Designing a minibinder against GreA

A phenylalanine stands out among the many charged side chains on a helical face of GreA, a bacterial transcription elongation factor. An 82-residue minibinder approaches this face with its third and fourth helices.

Target sequence: MSEEKEYLSKEKFDELQKELDHLKSVRRKEIAESLEFAKSLGDLSENAEYHEARQDQAETEDRIVKLELMLKSAVITEKHKGGVIGIGSTVSIKKVDEKSERRYQIVGSEESNTKEGKISNKSPLGEALIGKSKGDKFSYETPSGIVSCTVVNVE

Starting binder: MTEKEFLERAAEILKGFITNEEDKEEFVRSMKNAEAAARFAHKIIRKARDSDNPAYEEEERYAKWQEFFKLFLKYKEEQKKQ

Structure prediction before any mutation:
């Protein structure tokens, strides 16, 4: 299965959805009226207004198809609120080379406790997680080198 | 309505779209007859749609287009009955 995922913030997803709704309701009607207007001017083969309206129609329908596909395959990432990782978030991550998930809570530095899975927001891992969402890939530095991970879940 | 009446009404609808001297000159030339005015209206309103700094918000621009389009159709229908 060739699945091309589009990772979009909720804000961007909503913006694109509004564009799609506008194209399907307002823009299509405007183009239909432009075509009717152009036809009222006479000979269509020499009618610049008709050809321009047909080009507008083609471009609009193409944009609609692209937006429908993009929104159908979208994965919403909440980088500013909701499922966006911040202080207090509990997250599960998976290292690229490991099959097991690891669960952490991001806390302020004064509350960190590695035995309990509470990591500081100022640690390399904590800093890399802030602002991420479910499905995001990231890496962070360790004394042994750079480690690549995926965010599996945000509670 | 007469062609003169159509042109006067069309001019009122289109005034807000004129933002530079080149468009103003074309506007004046286009008010010579109903067909020229209609072609200019389509051109200038389409230009406003594609502008980075449009004279009107999209909803108002579309309302102006609908106003012009209905006016033109009414004029054309009345000319056919003569």
């Amino acid at each position: 299965m060739s699945e091309e995922k589009e990772y979009l913030s909720k804000e961007k997803f909503d913006e694109l959805q509004k564009e799609l709704d506008h194209l399907k309701s307002v823009r299509r009607k405007e183009i239909a009226e432009s075509l009717e207007f152009a036809k009222s001017l006479g000979d269509l083969s020499e009618n610049a207004e008709y050809h321009e309206a047909r080009q507008d129609q083609a471009e609009t329908e193409d944009r609609i198809v692209k937006l429908e596909l993009m929104l159908k395959s979208a994965v919403i990432t909440e980088k500013h609120k909701g499922g966006v990782i911040g202080i207090g978030s509990t997250v599960s991550i998976k290292k690229v080379d490991e099959k097991s998930e690891r669960r952490y809570q991001i806390v302020g530095s004064e509350e960190s406790n590695t035995k309990e899975g509470k990591i500081s927001n100022k640690s390399p891992l904590g800093e890399a997680l802030i602002g991420k969402s479910k499905g995001d890939k990231f890496s962070y530095e360790t004394p042994s080198g750079i480690v690549s991970c995926t965010v599996v879940n945000v509670e | 309505m007469t062609e003169k009446e159509f042109l006067e009404r069309a001019a009122e609808i289109l005034k807000g779209f004129i933002t530079n001297e080149e468009d103003k000159e074309e506007f004046v030339r286009s008010m010579k007859n109903a067909e020229a005015a209609a072609r200019f209206a389509h051109k200038i309103i389409r230009k406003a749609r594609d502008s980075d700094n449009p004279a009107y918000e999209e909803e108002e621009r579309y309302a102006k287009w609908q106003e012009f389009f209905k006016l033109f159709l009414k004029y054309k229908e009345e000319q056919k009955k003569q």

The structures and outcomes here all come from computation, with no affinity measured. Each variant is compared with the parent, the best design so far. Replacements are always in the binder, and that phenylalanine is the target's Phe37.

What do p.Glu35Met and p.Phe72Tyr do together? Glu35 in helix 3 grazes target Leu41, while Phe72 in helix 4 rests against target Phe37 and Leu41.

Prediction: Computed binding is essentially unchanged, and the parent stays. Met35 packs against Leu41, while Tyr72 trades that contact for a hydrogen bond to target Ser40. Gains and losses may cancel.

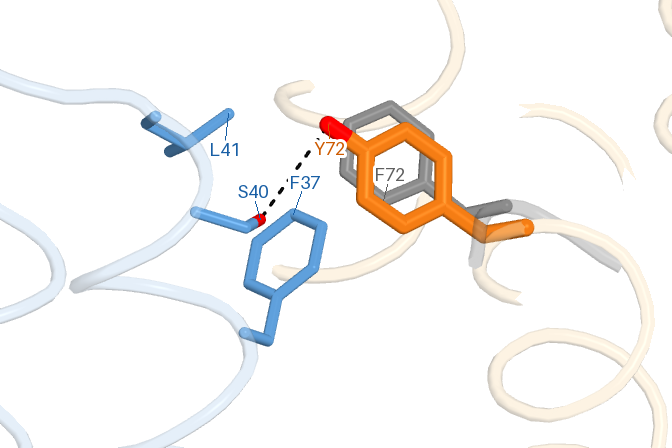
The p.Phe72Tyr site with target Phe37, Ser40 and Leu41, showing the old side chain in gray, the new in orange and target residues in blue. In every panel, a dashed line is a polar contact in that particular model; the description keeps to bonds found in a majority of the models.

How does p.His42Phe with p.Leu69 in place of Phe69 (p.Phe69Leu) fare? His42 in helix 3 touches target Phe37 and Glu49; Phe69 in helix 4 touches target Glu33, Glu36 and Phe37.

Prediction: Computed binding goes up, and both replacements are kept. Phe42 additionally reaches target Glu52, while Leu69 lets go of Glu36. A nonpolar ring may cover Phe37 and the glutamate stems better, though neither replacement is tested alone.

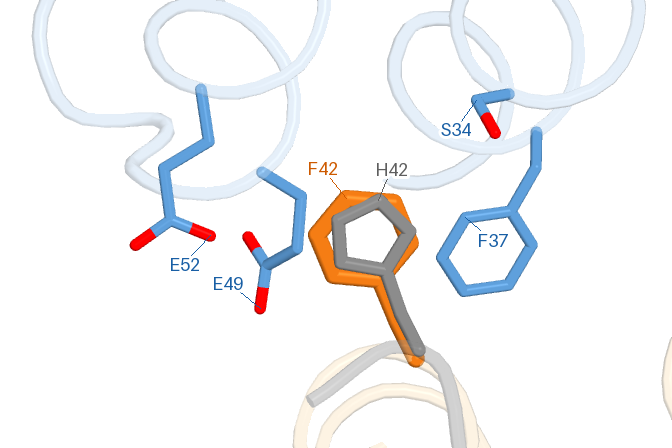
The p.His42Phe site with target Phe37, Glu49 and Glu52.

What follows from p.Tyr62Asn? This helix 4 tyrosine lies against target Glu30 and Glu33, hydrogen-bonding to the latter.

Prediction: Affinity is expected to be far lower. Asn62 hydrogen-bonds to Glu30, but the ring's packing disappears, as does binder Arg61's salt bridge to Glu30. A short amide probably cannot fill the space.

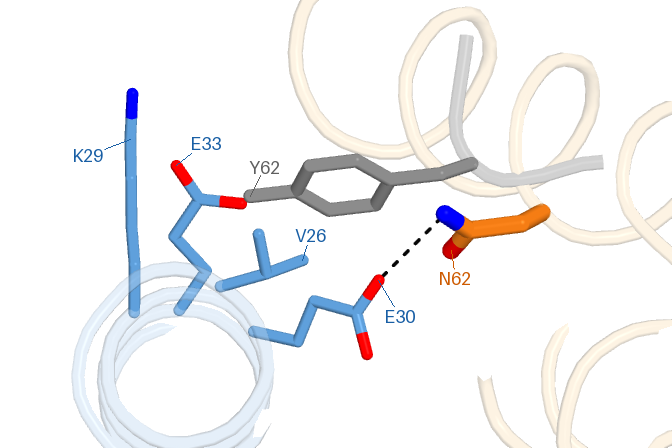
The p.Tyr62Asn site with target Glu30 and Glu33.

What is the effect of p.Arg49Leu? Arg49 in helix 3 forms a salt bridge with target Asp56 and leans on the like-charged target Arg27.

Prediction: The variant scores far below the parent. No reliable bound arrangement emerges. Arginine's reach and charge may suit this largely acidic face despite the neighbouring Arg27.

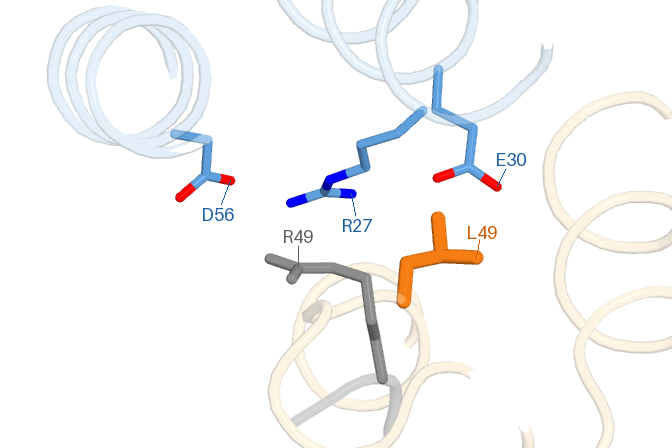
The p.Arg49Leu site with target Arg27 and Asp56.

What about p.Ala55Ile, p.Leu73Lys and p.Lys80Ala? Ala55 sits in a loop and the others in helix 4, all without persistent target contact.

Prediction: Predicted affinity increases, and all three carry forward. The new residues also make no lasting contact, and binder Leu69 loses its touch on target Glu33. The contacts do not explain the gain.

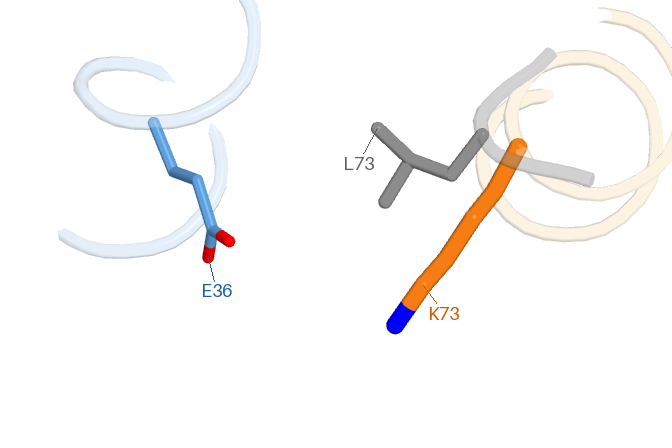
The p.Leu73Lys site with target Glu36.

How do p.Ala38Gly, p.Arg46Lys and p.Glu58Gln compare with the parent? In helix 3, Ala38 meets target Phe37, and Arg46 touches target Glu52 and pairs with target Asp56. Glu58 in helix 4 sits near target Glu30, another acid.

Prediction: The set is predicted to diminish binding. Lys46 forms salt bridges with Glu52 and Asp56, but Gly38 hardly reaches Phe37 and Gln58 has no steady partner. Losing the alanine methyl, which also favors a helix, is one possible cause.

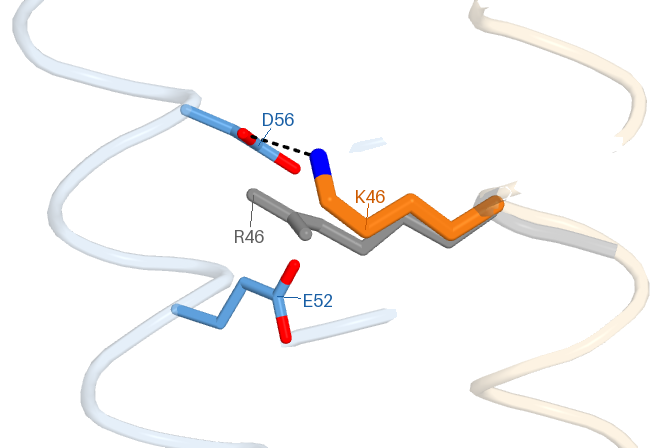
The p.Arg46Lys site with target Glu52 and Asp56.

What happens with p.Arg49Trp, p.Glu58Asp and p.Gln66Arg? Arg49 adjoins target Arg27 and Asp56, Glu58 is near target Glu30, and Gln66 in helix 4 brushes target Lys29 and Glu33.

Prediction: Computed binding goes down sharply. Trp49 settles against target Val26 and Glu30, Arg66 pairs with Glu33, and Asp58 holds no stable contact. Binder Arg61 loses its bridge to Glu30. Removing Arg49 is a plausible cause, given the leucine result.

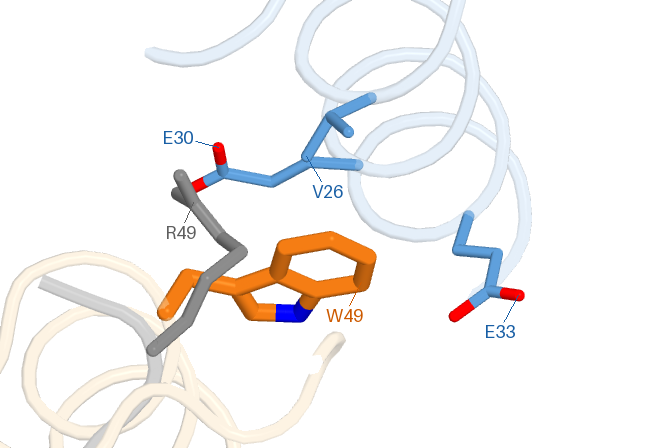
The p.Arg49Trp site with target Val26, Glu30 and Glu33, the old binder overlaid on the new pose.

And what does p.Glu58Asp do alone? The parent's glutamate brings its negative charge close to target Glu30.

Prediction: It is predicted to boost binding and joins the parent. Asp58 hydrogen-bonds to target His22. The shorter acid probably keeps a useful partner while avoiding repulsion from Glu30.

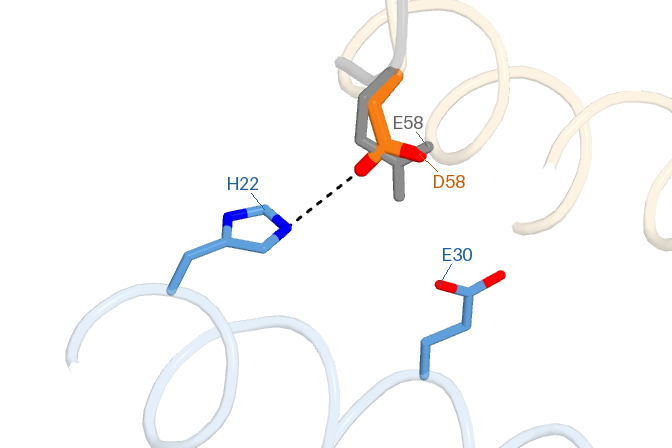
The p.Glu58Asp site with target His22 and Glu30.

Where do p.Asn53Ala, p.Asp58Glu and p.Leu69Phe lead? Loop residue Asn53 has no regular target contact, Asp58 bonds to target His22, and Leu69 rests on target Phe37.

Prediction: Predicted affinity decreases steeply. Ala53 stays clear of the target, and Phe69 adds contact with target Glu33 and Glu36. Glu58 loses the hydrogen bond and approaches target Glu30 again, which likely contributes to the drop.

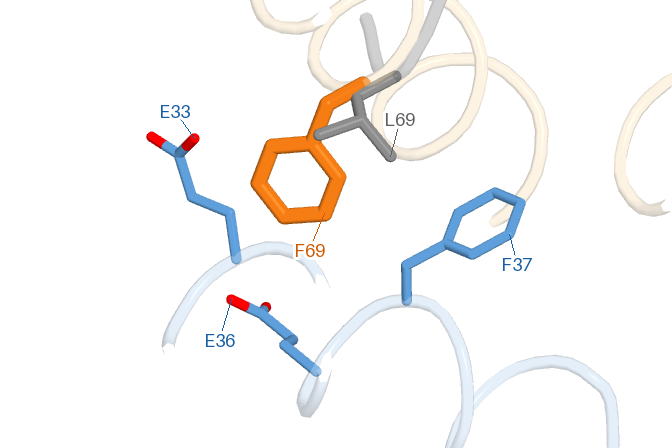
The p.Leu69Phe site with target Glu33, Glu36 and Phe37.

How does p.Lys76Ala fare? Lys76, late in helix 4, hydrogen-bonds to the backbone of target Ser40.

Prediction: Predicted affinity is much lower. Ala76 loses contact, and binder Phe42 and Arg46 come away from target Glu52. A long side chain here may help seat the whole binder.

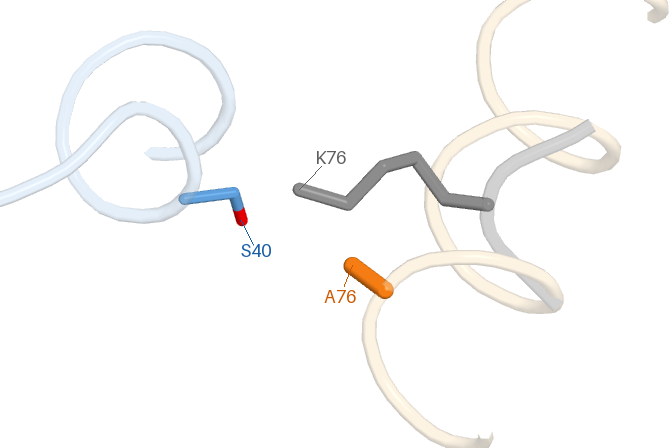
The p.Lys76Ala site with target Ser40.

What comes of p.Phe68Ala? This helix 4 ring only skims target Phe37.

Prediction: Computed binding goes down a long way, and the complex cannot be modelled with confidence. So slight a contact hardly explains this; Phe68 may instead support the binder's own fold.

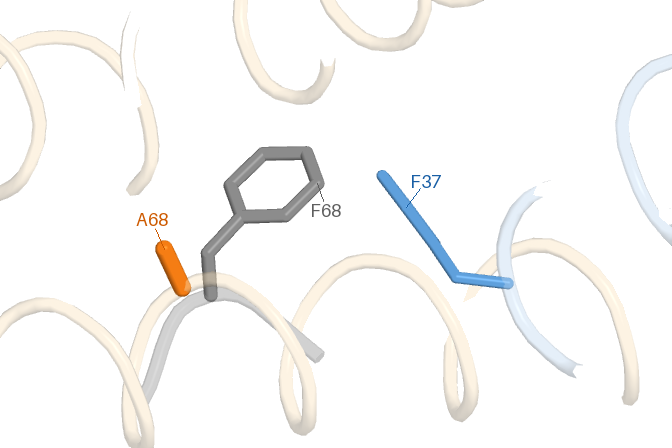
The p.Phe68Ala site with target Phe37.

What do p.Gln66His, p.Leu69Phe and p.Lys76Met do? Gln66 lightly meets target Lys29 and Glu33, Leu69 touches target Phe37, and Lys76 bonds to target Ser40.

Prediction: The variant scores about level with the parent, which is retained. His66 hydrogen-bonds to Glu33, Phe69 spreads over Glu33, target Glu36 and Phe37, and Met76 just reaches Ser40. New contacts may offset the lost lysine bond, or methionine's length may suffice.

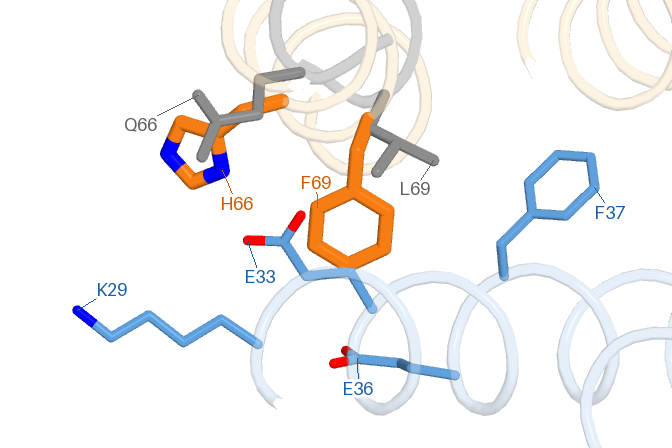
The p.Leu69Phe and p.Gln66His sites with target Lys29, Glu33, Glu36 and Phe37.

What is the result of p.Ala36Glu, p.Phe42His and p.Asp58Glu? Ala36 in helix 3 has no consistent target contact, Phe42 covers target Phe37, Glu49 and Glu52, and Asp58 bonds to target His22.

Prediction: The combination scores far below the parent. The binder's Glu36 finds no partner, His42 misses Glu52, and Glu58 exchanges the hydrogen bond for proximity to target Glu30. Either reversion could contribute.

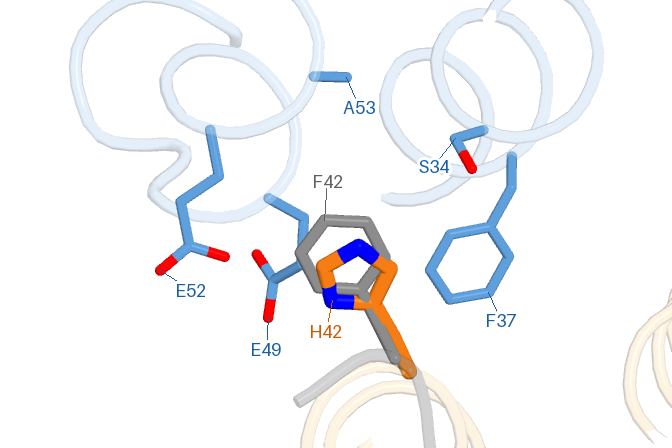
The p.Phe42His site with target Phe37, Glu49 and Glu52.

How does the design respond to p.Ala38Val, p.Arg39Lys and p.Trp65Val? Ala38 and helix 4's Trp65 touch target Phe37, with Trp65 also hydrogen-bonding to target Ser34. Arg39 in helix 3 lies against target Leu41 and pairs with target Glu49.

Prediction: Predicted affinity is far lower, with no trustworthy placement of the binder. Crowding at position 38 or loss of the tryptophan ring could disrupt the fit around Phe37, but the replacements cannot be judged separately.

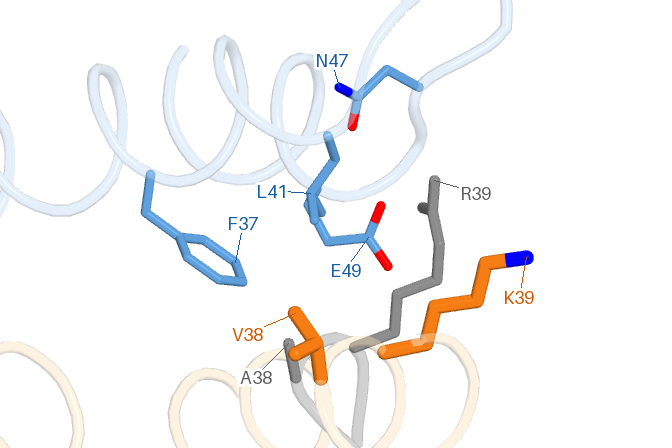
The p.Arg39Lys and p.Ala38Val sites with target Phe37, Leu41 and Glu49, the variant overlaid on the parent's pose.

What does p.Phe42Arg do? The parent's ring lies between target Phe37, Glu49 and Glu52.

Prediction: It is predicted to diminish binding greatly, and the bound position becomes uncertain. Despite the nearby acids, this spot seems to call for a nonpolar ring more than a positive charge.

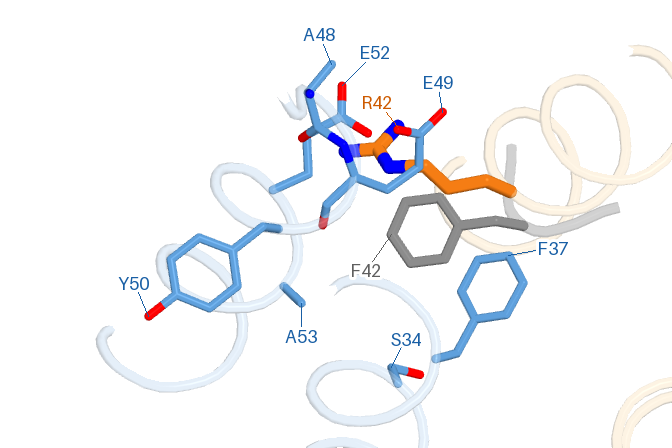
The p.Phe42Arg site with target Phe37, Glu49 and Glu52, the variant overlaid on the parent's pose.

What about p.Arg46Trp with p.Leu69Gln? Arg46 touches target Glu52 and pairs with target Asp56, while Leu69 meets target Phe37.

Prediction: Computed binding goes down heavily, leaving no dependable model of the complex. Tryptophan cannot form the salt bridge, and glutamine puts a polar group beside Phe37; either could be responsible.

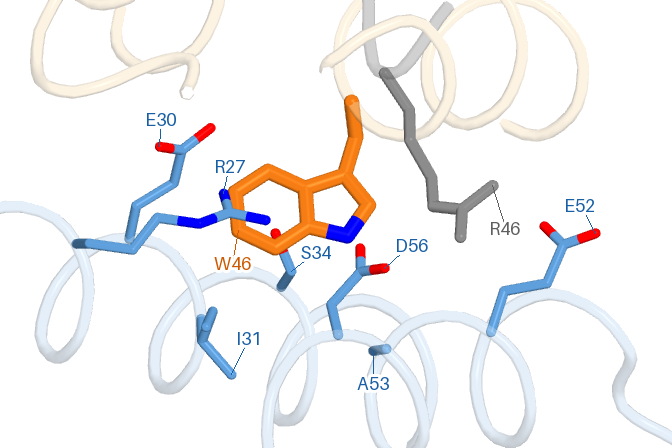
The p.Arg46Trp site with target Glu52 and Asp56, the variant overlaid on the parent's pose.

The best design carries p.His42Phe, p.Ala55Ile, p.Glu58Asp, p.Phe69Leu, p.Leu73Lys and p.Lys80Ala. It scores far above the starting binder, and its interface is confidently predicted.

Final binder: MTEKEFLERAAEILKGFITNEEDKEEFVRSMKNAEAAARFAFKIIRKARDSDNPIYEDEERYAKWQEFLKLFKKYKEEQAKQ

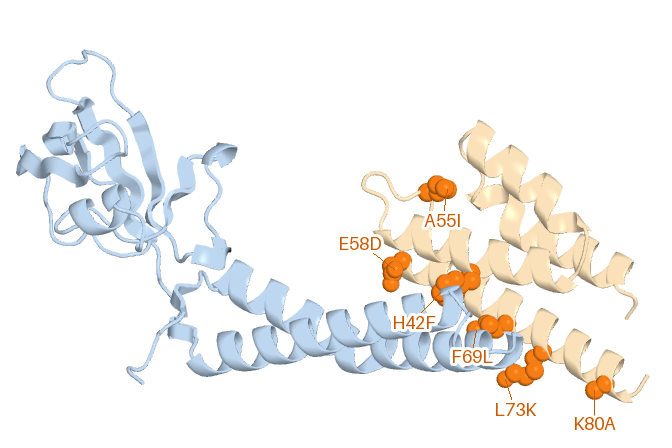
The final complex, with the target pale blue, the binder pale orange and side chains that differ from the start as orange spheres.

The predictions favor surrounding target Phe37 with nonpolar binder side chains: a small alanine at 38, rings at 42, 65 and 72, and leucine or perhaps phenylalanine at 69, with Phe68 retained nearby. Around this centre, they favor binder Arg39, Arg46 and Arg61 facing target Glu49, Asp56 and Glu30, respectively, although none of these is tested alone. Binder Tyr62 supplies packing and a hydrogen bond to target Glu33, a short acid at 58 reaches target His22, and a long side chain at 76 extends toward target Ser40. Binder Arg49 also appears important, though the final model lacks its salt bridge to Asp56.

The predictions argue against shrinking binder positions 62, 68 or 76, putting arginine at 42, making 49 hydrophobic, or lengthening the acid at 58 toward target Glu30.